Biochemist: How does a binder grip a surface where exposed leucine and aromatic side chains lie among charged ones? That is the problem facing this nanobody, whose target is the cytotoxic translational repressor of a toxin-antitoxin stability system from Candidatus Desulfovibrio trichonymphae.

The target is: MWTVKIHKKVKKTLKAPPVPVQKAVELLTFELRAGGPVAGTWPNYGKLGDNKHHCHLKKGKPAYVAVWLEVKKETQTIEVTYVGTHGKAPY

The starting nanobody is: EVQLVESGGGLVQPGGSLRLSCVGSGRITSGYRTGWYRQAPGQEPEFLARITEDGSTGYADSVKGRFTISRDLAKSTVYLQMDYLKPEDTAVYYCNAFNLDEGEIAWGQGTQVTVSS

Predicted complex (target, then binder):
Amino acid sequence: MWTVKIHKKVKKTLKAPPVPVQKAVELLTFELRAGGPVAGTWPNYGKLGDNKHHCHLKKGKPAYVAVWLEVKKETQTIEVTYVGTHGKAPY
Amino acid sequence: EVQLVESGGGLVQPGGSLRLSCVGSGRITSGYRTGWYRQAPGQEPEFLARITEDGSTGYADSVKGRFTISRDLAKSTVYLQMDYLKPEDTAVYYCNAFNLDEGEIAWGQGTQVTVSS
């Protein structure tokens, strides 16, 4: 099992997105804990670098995305660093 | 609104097999991603397997090689084949379905699987 942390800035704003996006984050977190940082069944999943990953949580206007980091390979730790609209995503 | 019903749980000996079914009302095979989870008493839910609309699959590390997710589009049904069962697999098993385009998420009520001598 992987440890999945939510960055404090993300925790502070988790209630701002629509409820379906909030639920999608919960499901994504369960999958990351169970199988690690590669979430290939999620829409538009891709790597943004060696340790950085993203996927879409909701299509439409606005689209919502999640970004997460593999913090250390040896500790199997993932940190979700962004949940929000695609237009403000850090990539 | 999608409603999901799981079946196929029961008592099985270690090393045995079970096949779980998840039958959906409506269109769970069109636009929905379905998956299996389990929860043992006093533990957090654990993701097991996902099958997407296009048939792609993903598995938890804990069940790779033992569990297989599949579906029958004509019957609006998703299956979990569970082989080489262990006492640690004892839990209530849930299916879910979600559609990110419509923002709909549904859960079944669960089916008990008990692996015991």

Structural biologist: All the structures and outcomes here are computed, from predicted complexes assessed at their interface, and none is measured. Numbering runs sequentially along each chain, without an antibody scheme. Each step changes the template, meaning the best binder so far, and the contact partners I name belong to the target.

Biochemist: What comes of changing arginine 33 to tyrosine and leucine 100 to tyrosine?

Structural biologist: Arg33, in CDR1, hydrogen-bonds to the target's Thr41 backbone, while Leu100, in CDR3, rests against Trp42, Pro43 and Leu57. The variant is predicted to bind more tightly and becomes the template. Tyr33 lies against Pro43. Tyr100 reaches Pro43 and the stretch from His56 to Lys59, hydrogen-bonding to His56 and, backbone to backbone, to Lys59. Aromatic rings often suit proline, though either change could account for the gain.

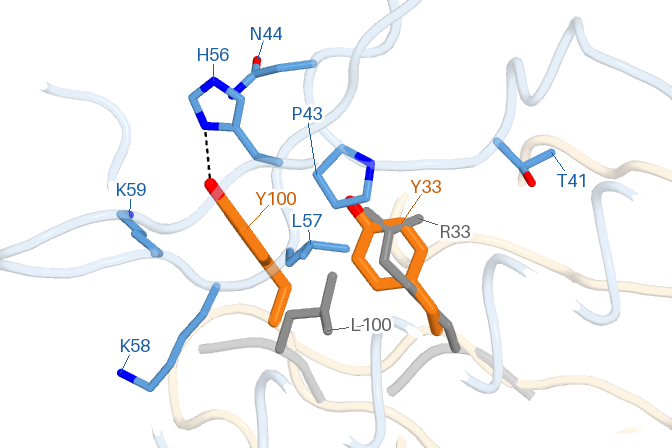
Leucine 100 to tyrosine and arginine 33 to tyrosine, with old side chains gray, new ones orange, and target residues including Pro43 and His56 blue. In every panel, a dashed line is a polar contact in that particular model; a bond that most other predictions lack is treated as absent in the text.

Biochemist: And arginine 50 to tryptophan with glycine 103 to aspartate?

Structural biologist: Arg50, in CDR2, forms a salt bridge with target Glu31 and contacts Thr41 and Trp42. Gly103, in CDR3, grazes Pro20 and Lys58. This pair ranks far lower. It has no reliable placement on the target, so contacts cannot tell us why.

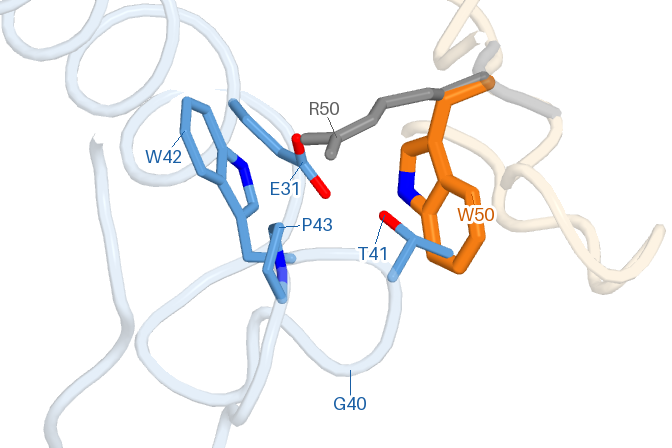
Arginine 50 to tryptophan, laid onto the template's pose near target Glu31, Thr41 and Trp42.

Biochemist: What about asparagine 96 to lysine and phenylalanine 98 to methionine?

Structural biologist: Both original CDR3 residues touch Leu27 on a target helix, and Phe98 also meets Ala24 and Trp42. The variant is predicted to bind far more weakly, and its position is uncertain. A charge beside Leu27 may be costly.

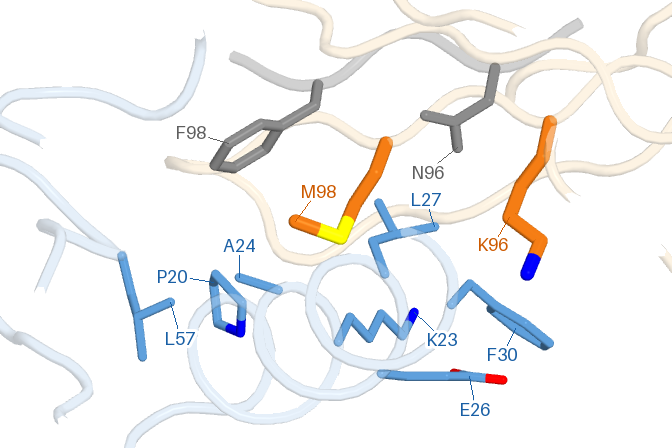
Phenylalanine 98 to methionine and asparagine 96 to lysine, with target Ala24 and Leu27.

Biochemist: Suppose the changes are asparagine 96 to alanine and tyrosine 100 to histidine.

Structural biologist: Asn96 contacts target Leu27, and Tyr100 spans Pro43 and His56 through Lys59. The design ranks lower. Ala96 has no consistent partner. His100 touches Trp42 and Pro43 and bonds to the backbones of Leu57 and Lys59, but loses His56. The smaller side chains probably cover less of the target.

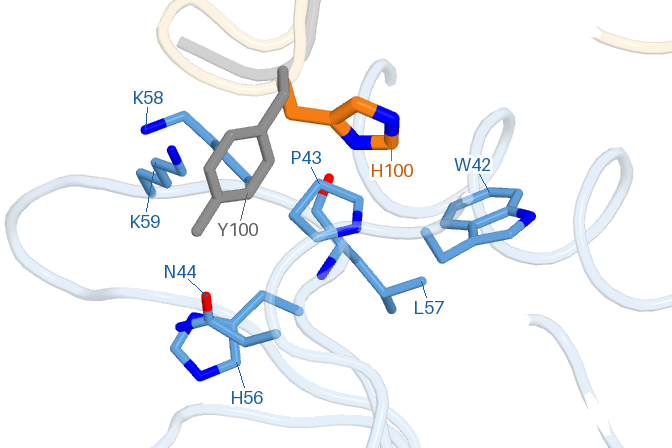
Tyrosine 100 to histidine, among target Trp42, Pro43, Leu57 and Lys59.

Biochemist: How do tyrosine 33 to glycine and threonine 52 to glutamine fare?

Structural biologist: Tyr33 covers target Pro43, and Thr52, in CDR2, sits against Thr41. Together the changes rank far lower. Gln52 adds a hydrogen bond to the Thr41 backbone, but Gly33 makes no lasting contact, and the binder's Tyr100 loses its bond to His56. Removing the ring may cost more than the added bond repays.

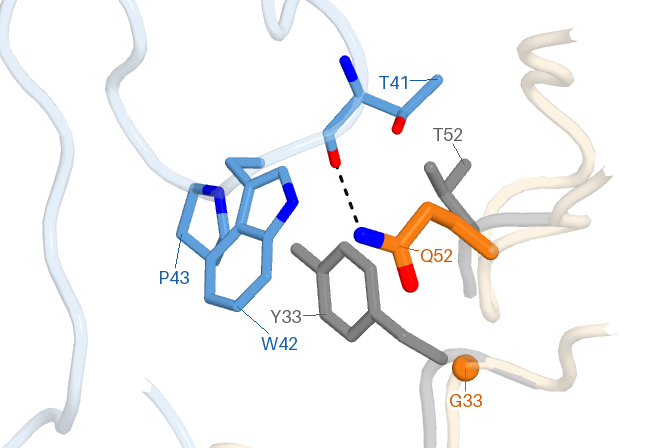
Threonine 52 to glutamine and tyrosine 33 to glycine, beside target Thr41, Trp42 and Pro43.

Biochemist: Take arginine 50 to leucine with aspartate 101 to tryptophan.

Structural biologist: Arg50 engages target Glu31, Thr41 and Trp42, while Asp101, in CDR3, touches Lys59. This version is predicted to bind much more weakly. Leu50 retains only Thr41, Trp101 stays against Lys59, and the binder's Tyr100 lets go of His56. Leucine may lack the necessary reach, and losing a negative charge near Lys59 could also hurt.

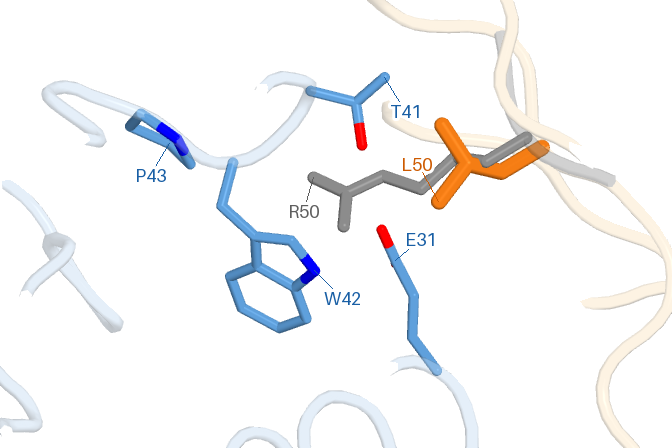
Arginine 50 to leucine, with target Glu31, Thr41 and Trp42.

Biochemist: And arginine 50 to methionine with glycine 103 to isoleucine?

Structural biologist: Arg50 has those same partners, and Gly103 skims target Pro20 and Lys58. The result ranks far lower, with no dependable binding geometry. Lost charge or added bulk could be responsible, but no contacts are available to decide.

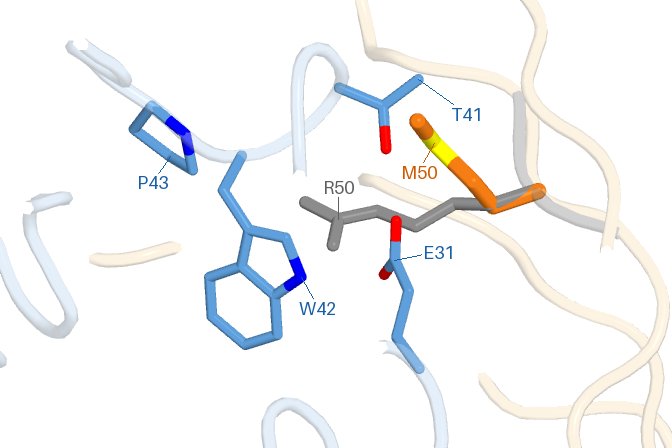
Arginine 50 to methionine, overlaid on the template's pose by target Glu31 and Trp42.

Biochemist: What happens with threonine 34 to leucine and phenylalanine 98 to valine?

Structural biologist: Thr34, in CDR1, has no regular target contact, whereas Phe98 meets Ala24, Leu27 and Trp42. The variant ranks higher and becomes the template. Leu34 likewise has no partner, and Val98 only brushes Leu27. Elsewhere, the binder's Glu53 gains a salt bridge to Lys59, and its Tyr100 gains Trp42 but loses the His56 bond. Its Arg50 gives up the Glu31 bridge, and its Asn96 eases away from Leu27. A smaller residue at 98 may let the loops settle differently, though neither change is isolated.

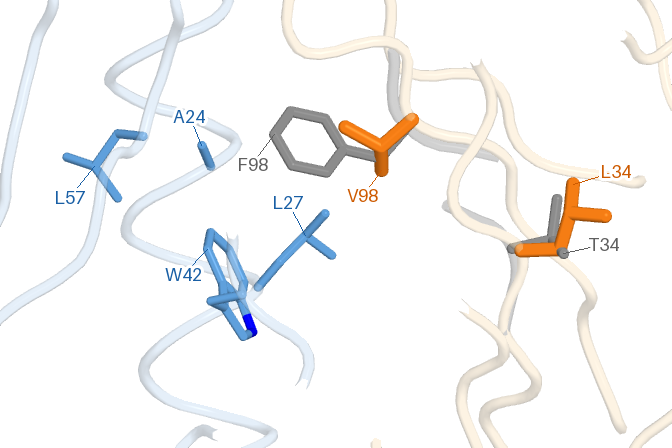
Phenylalanine 98 to valine and threonine 34 to leucine, with target Ala24, Leu27 and Trp42.

Biochemist: How about threonine 29 to isoleucine and tyrosine 100 to phenylalanine?

Structural biologist: Thr29, in CDR1, makes no sustained contact. Tyr100 now lies against target Trp42, Pro43, Leu57 and Lys59. The ranking is essentially unchanged, so the template stays. Ile29 finds no partner, Phe100 preserves those contacts and the backbone bond, and the binder's Arg50 regains Glu31. The tyrosine hydroxyl appears dispensable here.

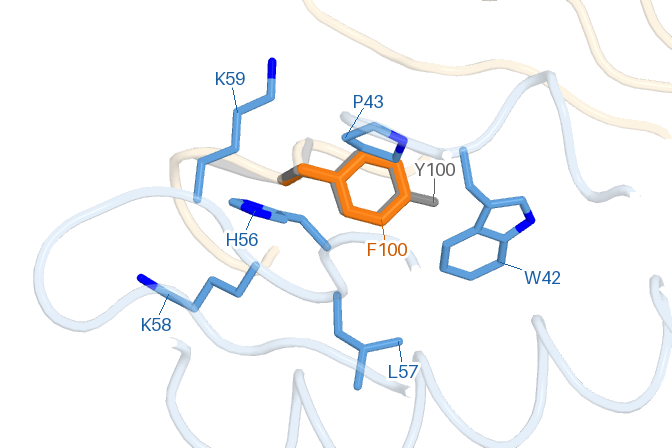
Tyrosine 100 to phenylalanine, amid target Trp42, Pro43, Leu57 and Lys59.

Biochemist: What of glycine 58 to alanine with asparagine 96 to leucine?

Structural biologist: Gly58, in CDR2, lightly touches target Thr41, as Asn96 does Leu27. The pair is predicted to bind far more weakly and cannot be placed with confidence. Such faint contacts do not explain that, so these positions may help shape the binder.

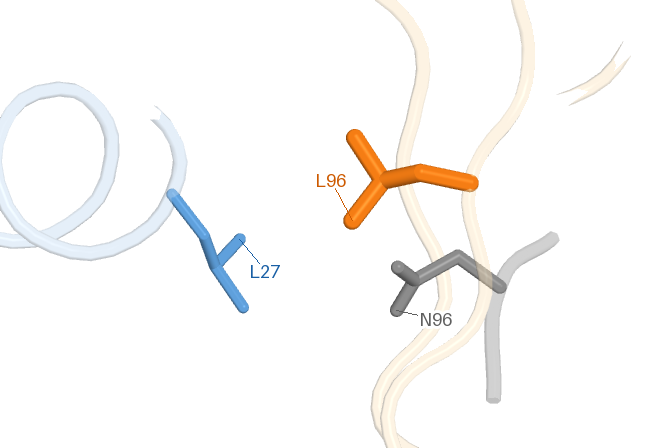
Asparagine 96 to leucine, with target Leu27.

Biochemist: And tyrosine 33 to asparagine with isoleucine 105 to methionine?

Structural biologist: Tyr33 rests on target Pro43, and Ile105, in CDR3, leans against Lys23 and Leu27. This step ranks far lower and yields no trustworthy arrangement. It may weaken nonpolar contacts with the target's loop and helix at once.

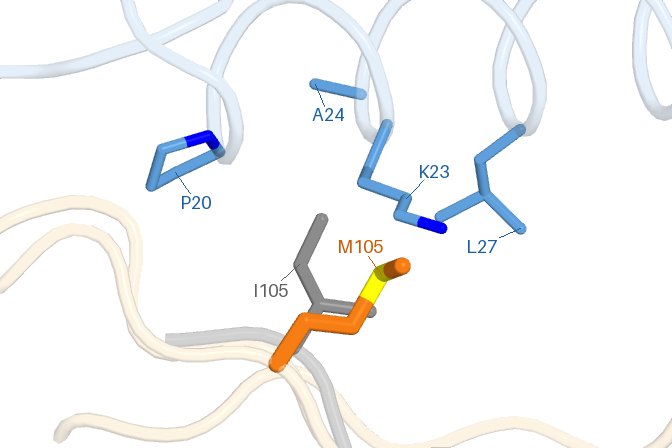
Isoleucine 105 to methionine, with target Lys23 and Leu27.

Biochemist: Consider tyrosine 33 to phenylalanine and glycine 103 to aspartate.

Structural biologist: Tyr33 contacts target Pro43, while Gly103 just reaches Pro20 and Lys58. The design is predicted to bind much more weakly. Yet Phe33 keeps Pro43, Asp103 presses against Pro20 and Lys58, and the Glu31 bridge returns, so the contacts offer little explanation. The hydroxyl at 33 or glycine's backbone freedom at 103 may matter.

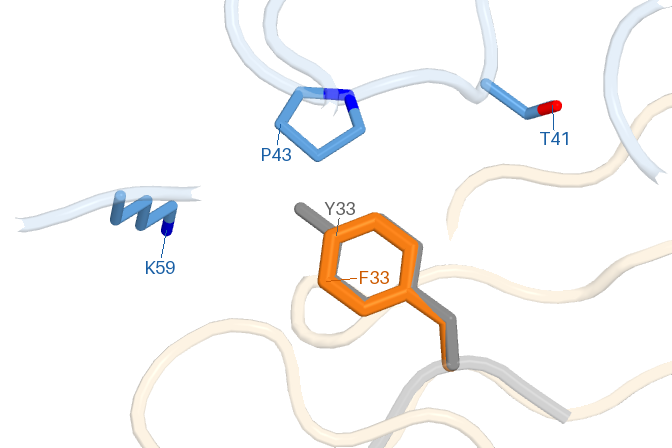
Tyrosine 33 to phenylalanine, near target Thr41, Pro43 and Lys59.

Biochemist: What follows from threonine 57 to serine and tyrosine 100 to glycine?

Structural biologist: Thr57, in CDR2, grazes target Thr41, and Tyr100 nestles among Trp42, Pro43, Leu57 and Lys59. The variant ranks far lower. Ser57 behaves much like threonine, but Gly100 keeps only the backbone bond to Lys59. The binder's Arg50 also loses Trp42, and its Asp101 loses Lys59. The missing ring seems the likelier cause.

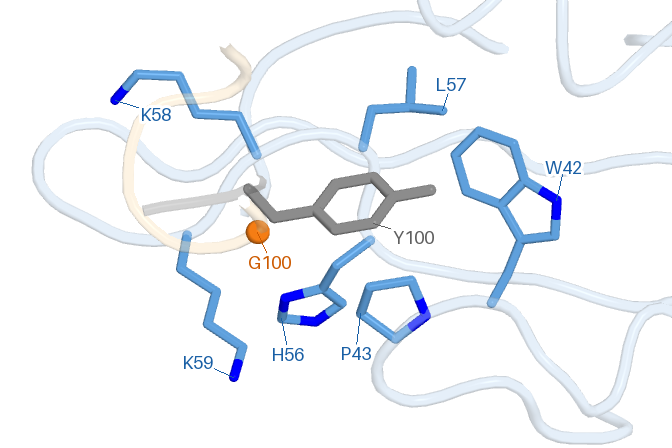
Tyrosine 100 to glycine, with target Trp42, Pro43, Leu57 and Lys59.

Biochemist: And glycine 58 to proline with asparagine 96 to aspartate?

Structural biologist: Gly58 and Asn96 make only glancing contact with target Thr41 and Leu27, respectively. This combination is expected to bind far more weakly, and its orientation is unresolved. Proline could strain the backbone, or aspartate could put a charge in nonpolar surroundings.

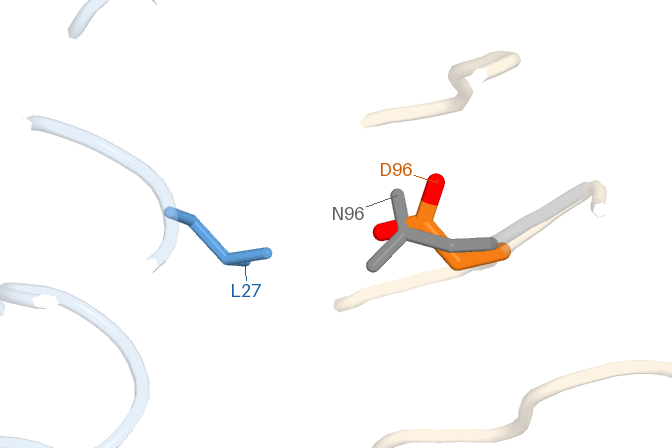
Asparagine 96 to aspartate, laid onto the template's pose beside target Leu27.

Biochemist: Where do tyrosine 33 to phenylalanine and arginine 50 to tyrosine lead?

Structural biologist: Tyr33 and Arg50 together hold the target loop from Thr41 to Pro43. The variant ranks much lower. It docks differently, with Phe33 against Lys15 and Tyr50 against Val19 and Lys23. That suggests the original arrangement is no longer favored, perhaps because a rigid ring cannot stand in for arginine.

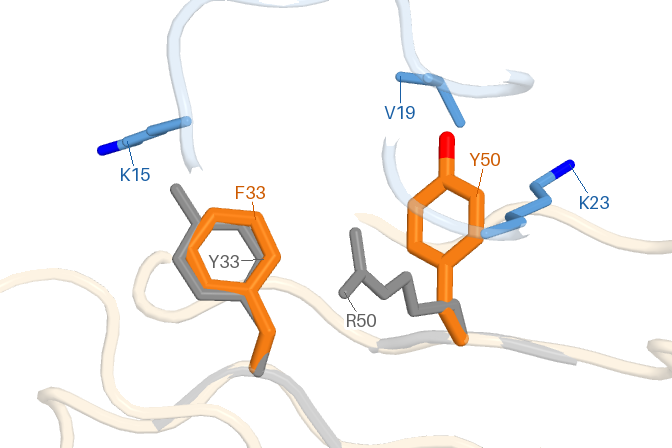
Arginine 50 to tyrosine and tyrosine 33 to phenylalanine, with the old binder laid onto the new pose by target Lys15, Val19 and Lys23.

Biochemist: What about tyrosine 100 to leucine and aspartate 101 to serine?

Structural biologist: Both original residues touch target Lys59, and Tyr100 also meets Trp42, Pro43 and Leu57. The pair is predicted to bind far more weakly. Leu100 contacts Pro43, His56 and Leu57 and keeps the backbone bond, but misses Trp42. Ser101 scarcely reaches Lys59, and the binder's Glu53 loses its bridge there. A looser hold around that lysine probably contributes.

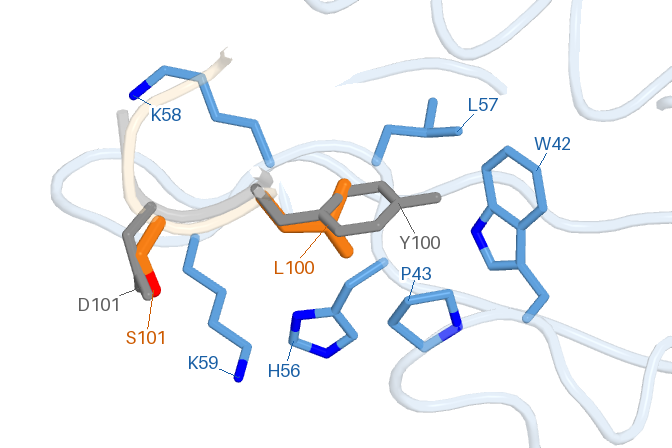
Tyrosine 100 to leucine and aspartate 101 to serine, with target Trp42, Pro43 and Lys59.

Biochemist: Suppose it is arginine 50 to phenylalanine and tyrosine 100 to serine.

Structural biologist: Arg50 lies along target Thr41 and Trp42, and Tyr100 links Trp42 and Pro43 with Leu57 and Lys59. This design ranks far lower. The binder shifts, putting Phe50 against Lys23 and Ser100 against Leu14, plausibly because both side chains that flank Trp42 are gone.

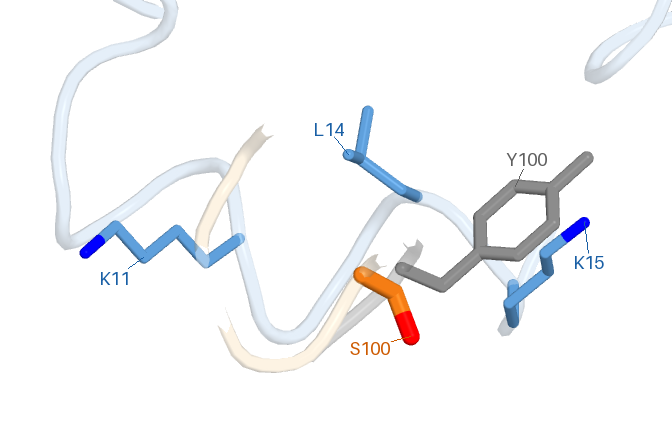
Tyrosine 100 to serine, with the old binder laid onto the new pose near target Lys11, Leu14 and Lys15.

Biochemist: And tyrosine 33 to glutamate with glycine 103 to serine?

Structural biologist: Tyr33 covers target Pro43, and Gly103 brushes Pro20 and Lys58. The variant is modelled as binding much more weakly, with no convincing placement. Glutamate would be a poor partner for proline, and serine might restrict the binder's loop, but both explanations are tentative.

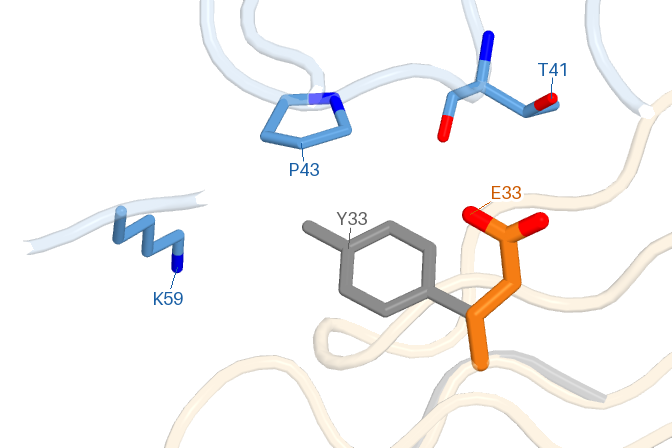
Tyrosine 33 to glutamate, overlaid on the template's pose with target Thr41, Pro43 and Lys59.

Biochemist: How do asparagine 96 to proline and valine 98 to threonine fare?

Structural biologist: Asn96 and Val98 each skim target Leu27. The step ranks far lower. Pro96 has no stable contact, while Thr98 still grazes Leu27. The salt bridge to Lys59 passes from the binder's Glu53 to its Asp101, and the Glu31 bridge returns. Those shifts hardly explain the drop, and proline may instead disturb the backbone entering CDR3.

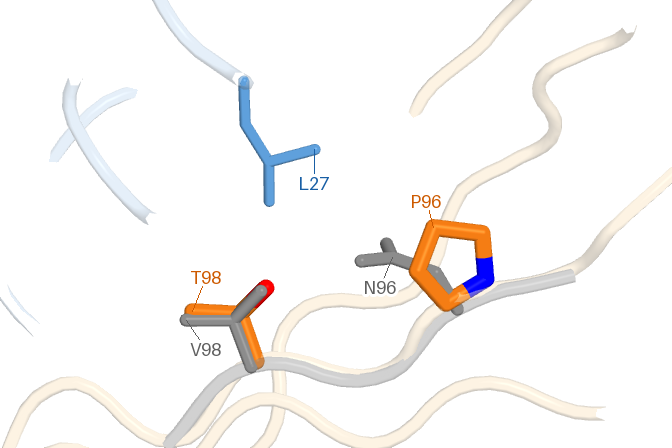
Valine 98 to threonine and asparagine 96 to proline, beside target Leu27.

Biochemist: Which design comes out best overall?

Structural biologist: It carries arginine 33 to tyrosine, threonine 34 to leucine, phenylalanine 98 to valine and leucine 100 to tyrosine. It ranks far higher than the start, and its interface is confidently predicted.

Its sequence is: EVQLVESGGGLVQPGGSLRLSCVGSGRITSGYYLGWYRQAPGQEPEFLARITEDGSTGYADSVKGRFTISRDLAKSTVYLQMDYLKPEDTAVYYCNAVNYDEGEIAWGQGTQVTVSS

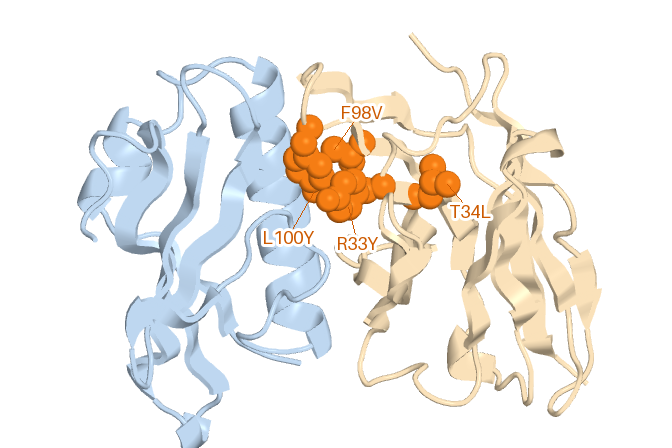
The whole final complex, with the target pale blue, the binder pale orange, and side chains that differ from the start as orange spheres.

Biochemist: So what does this target want from a binder?

Structural biologist: The predictions favor an aromatic ring at binder position 100, tyrosine or phenylalanine, against target Trp42, Pro43, Leu57 and Lys59. They also favor the binder's Tyr33 over Pro43 and its Arg50 along Thr41 and Trp42, with its acidic Glu53 and Asp101 near Lys59. Arginine's reach may count for more than its bridge to Glu31, which the best design lacks and several poorer ones possess.

The framework supplies much of the remaining interface, although no step tests it. Binder Tyr37, Pro45, Phe47 and Trp107, helped by Ile105 of CDR3, cover the helical face around target Leu27 and Phe30. Binder Glu44 pairs with target Arg33, and binder Asp61 forms a backbone bond with target Ala34.

Elsewhere in the binder, the predictions favor Val98 together with Leu34, and keeping Gly58, Asn96 and Gly103 despite their slight contacts. They disfavor shrinking residue 100, replacing Tyr33 with a small or acidic residue, and exchanging Arg50 for an aliphatic or aromatic one. Because the changes all come in pairs, each preference at a single position remains an inference.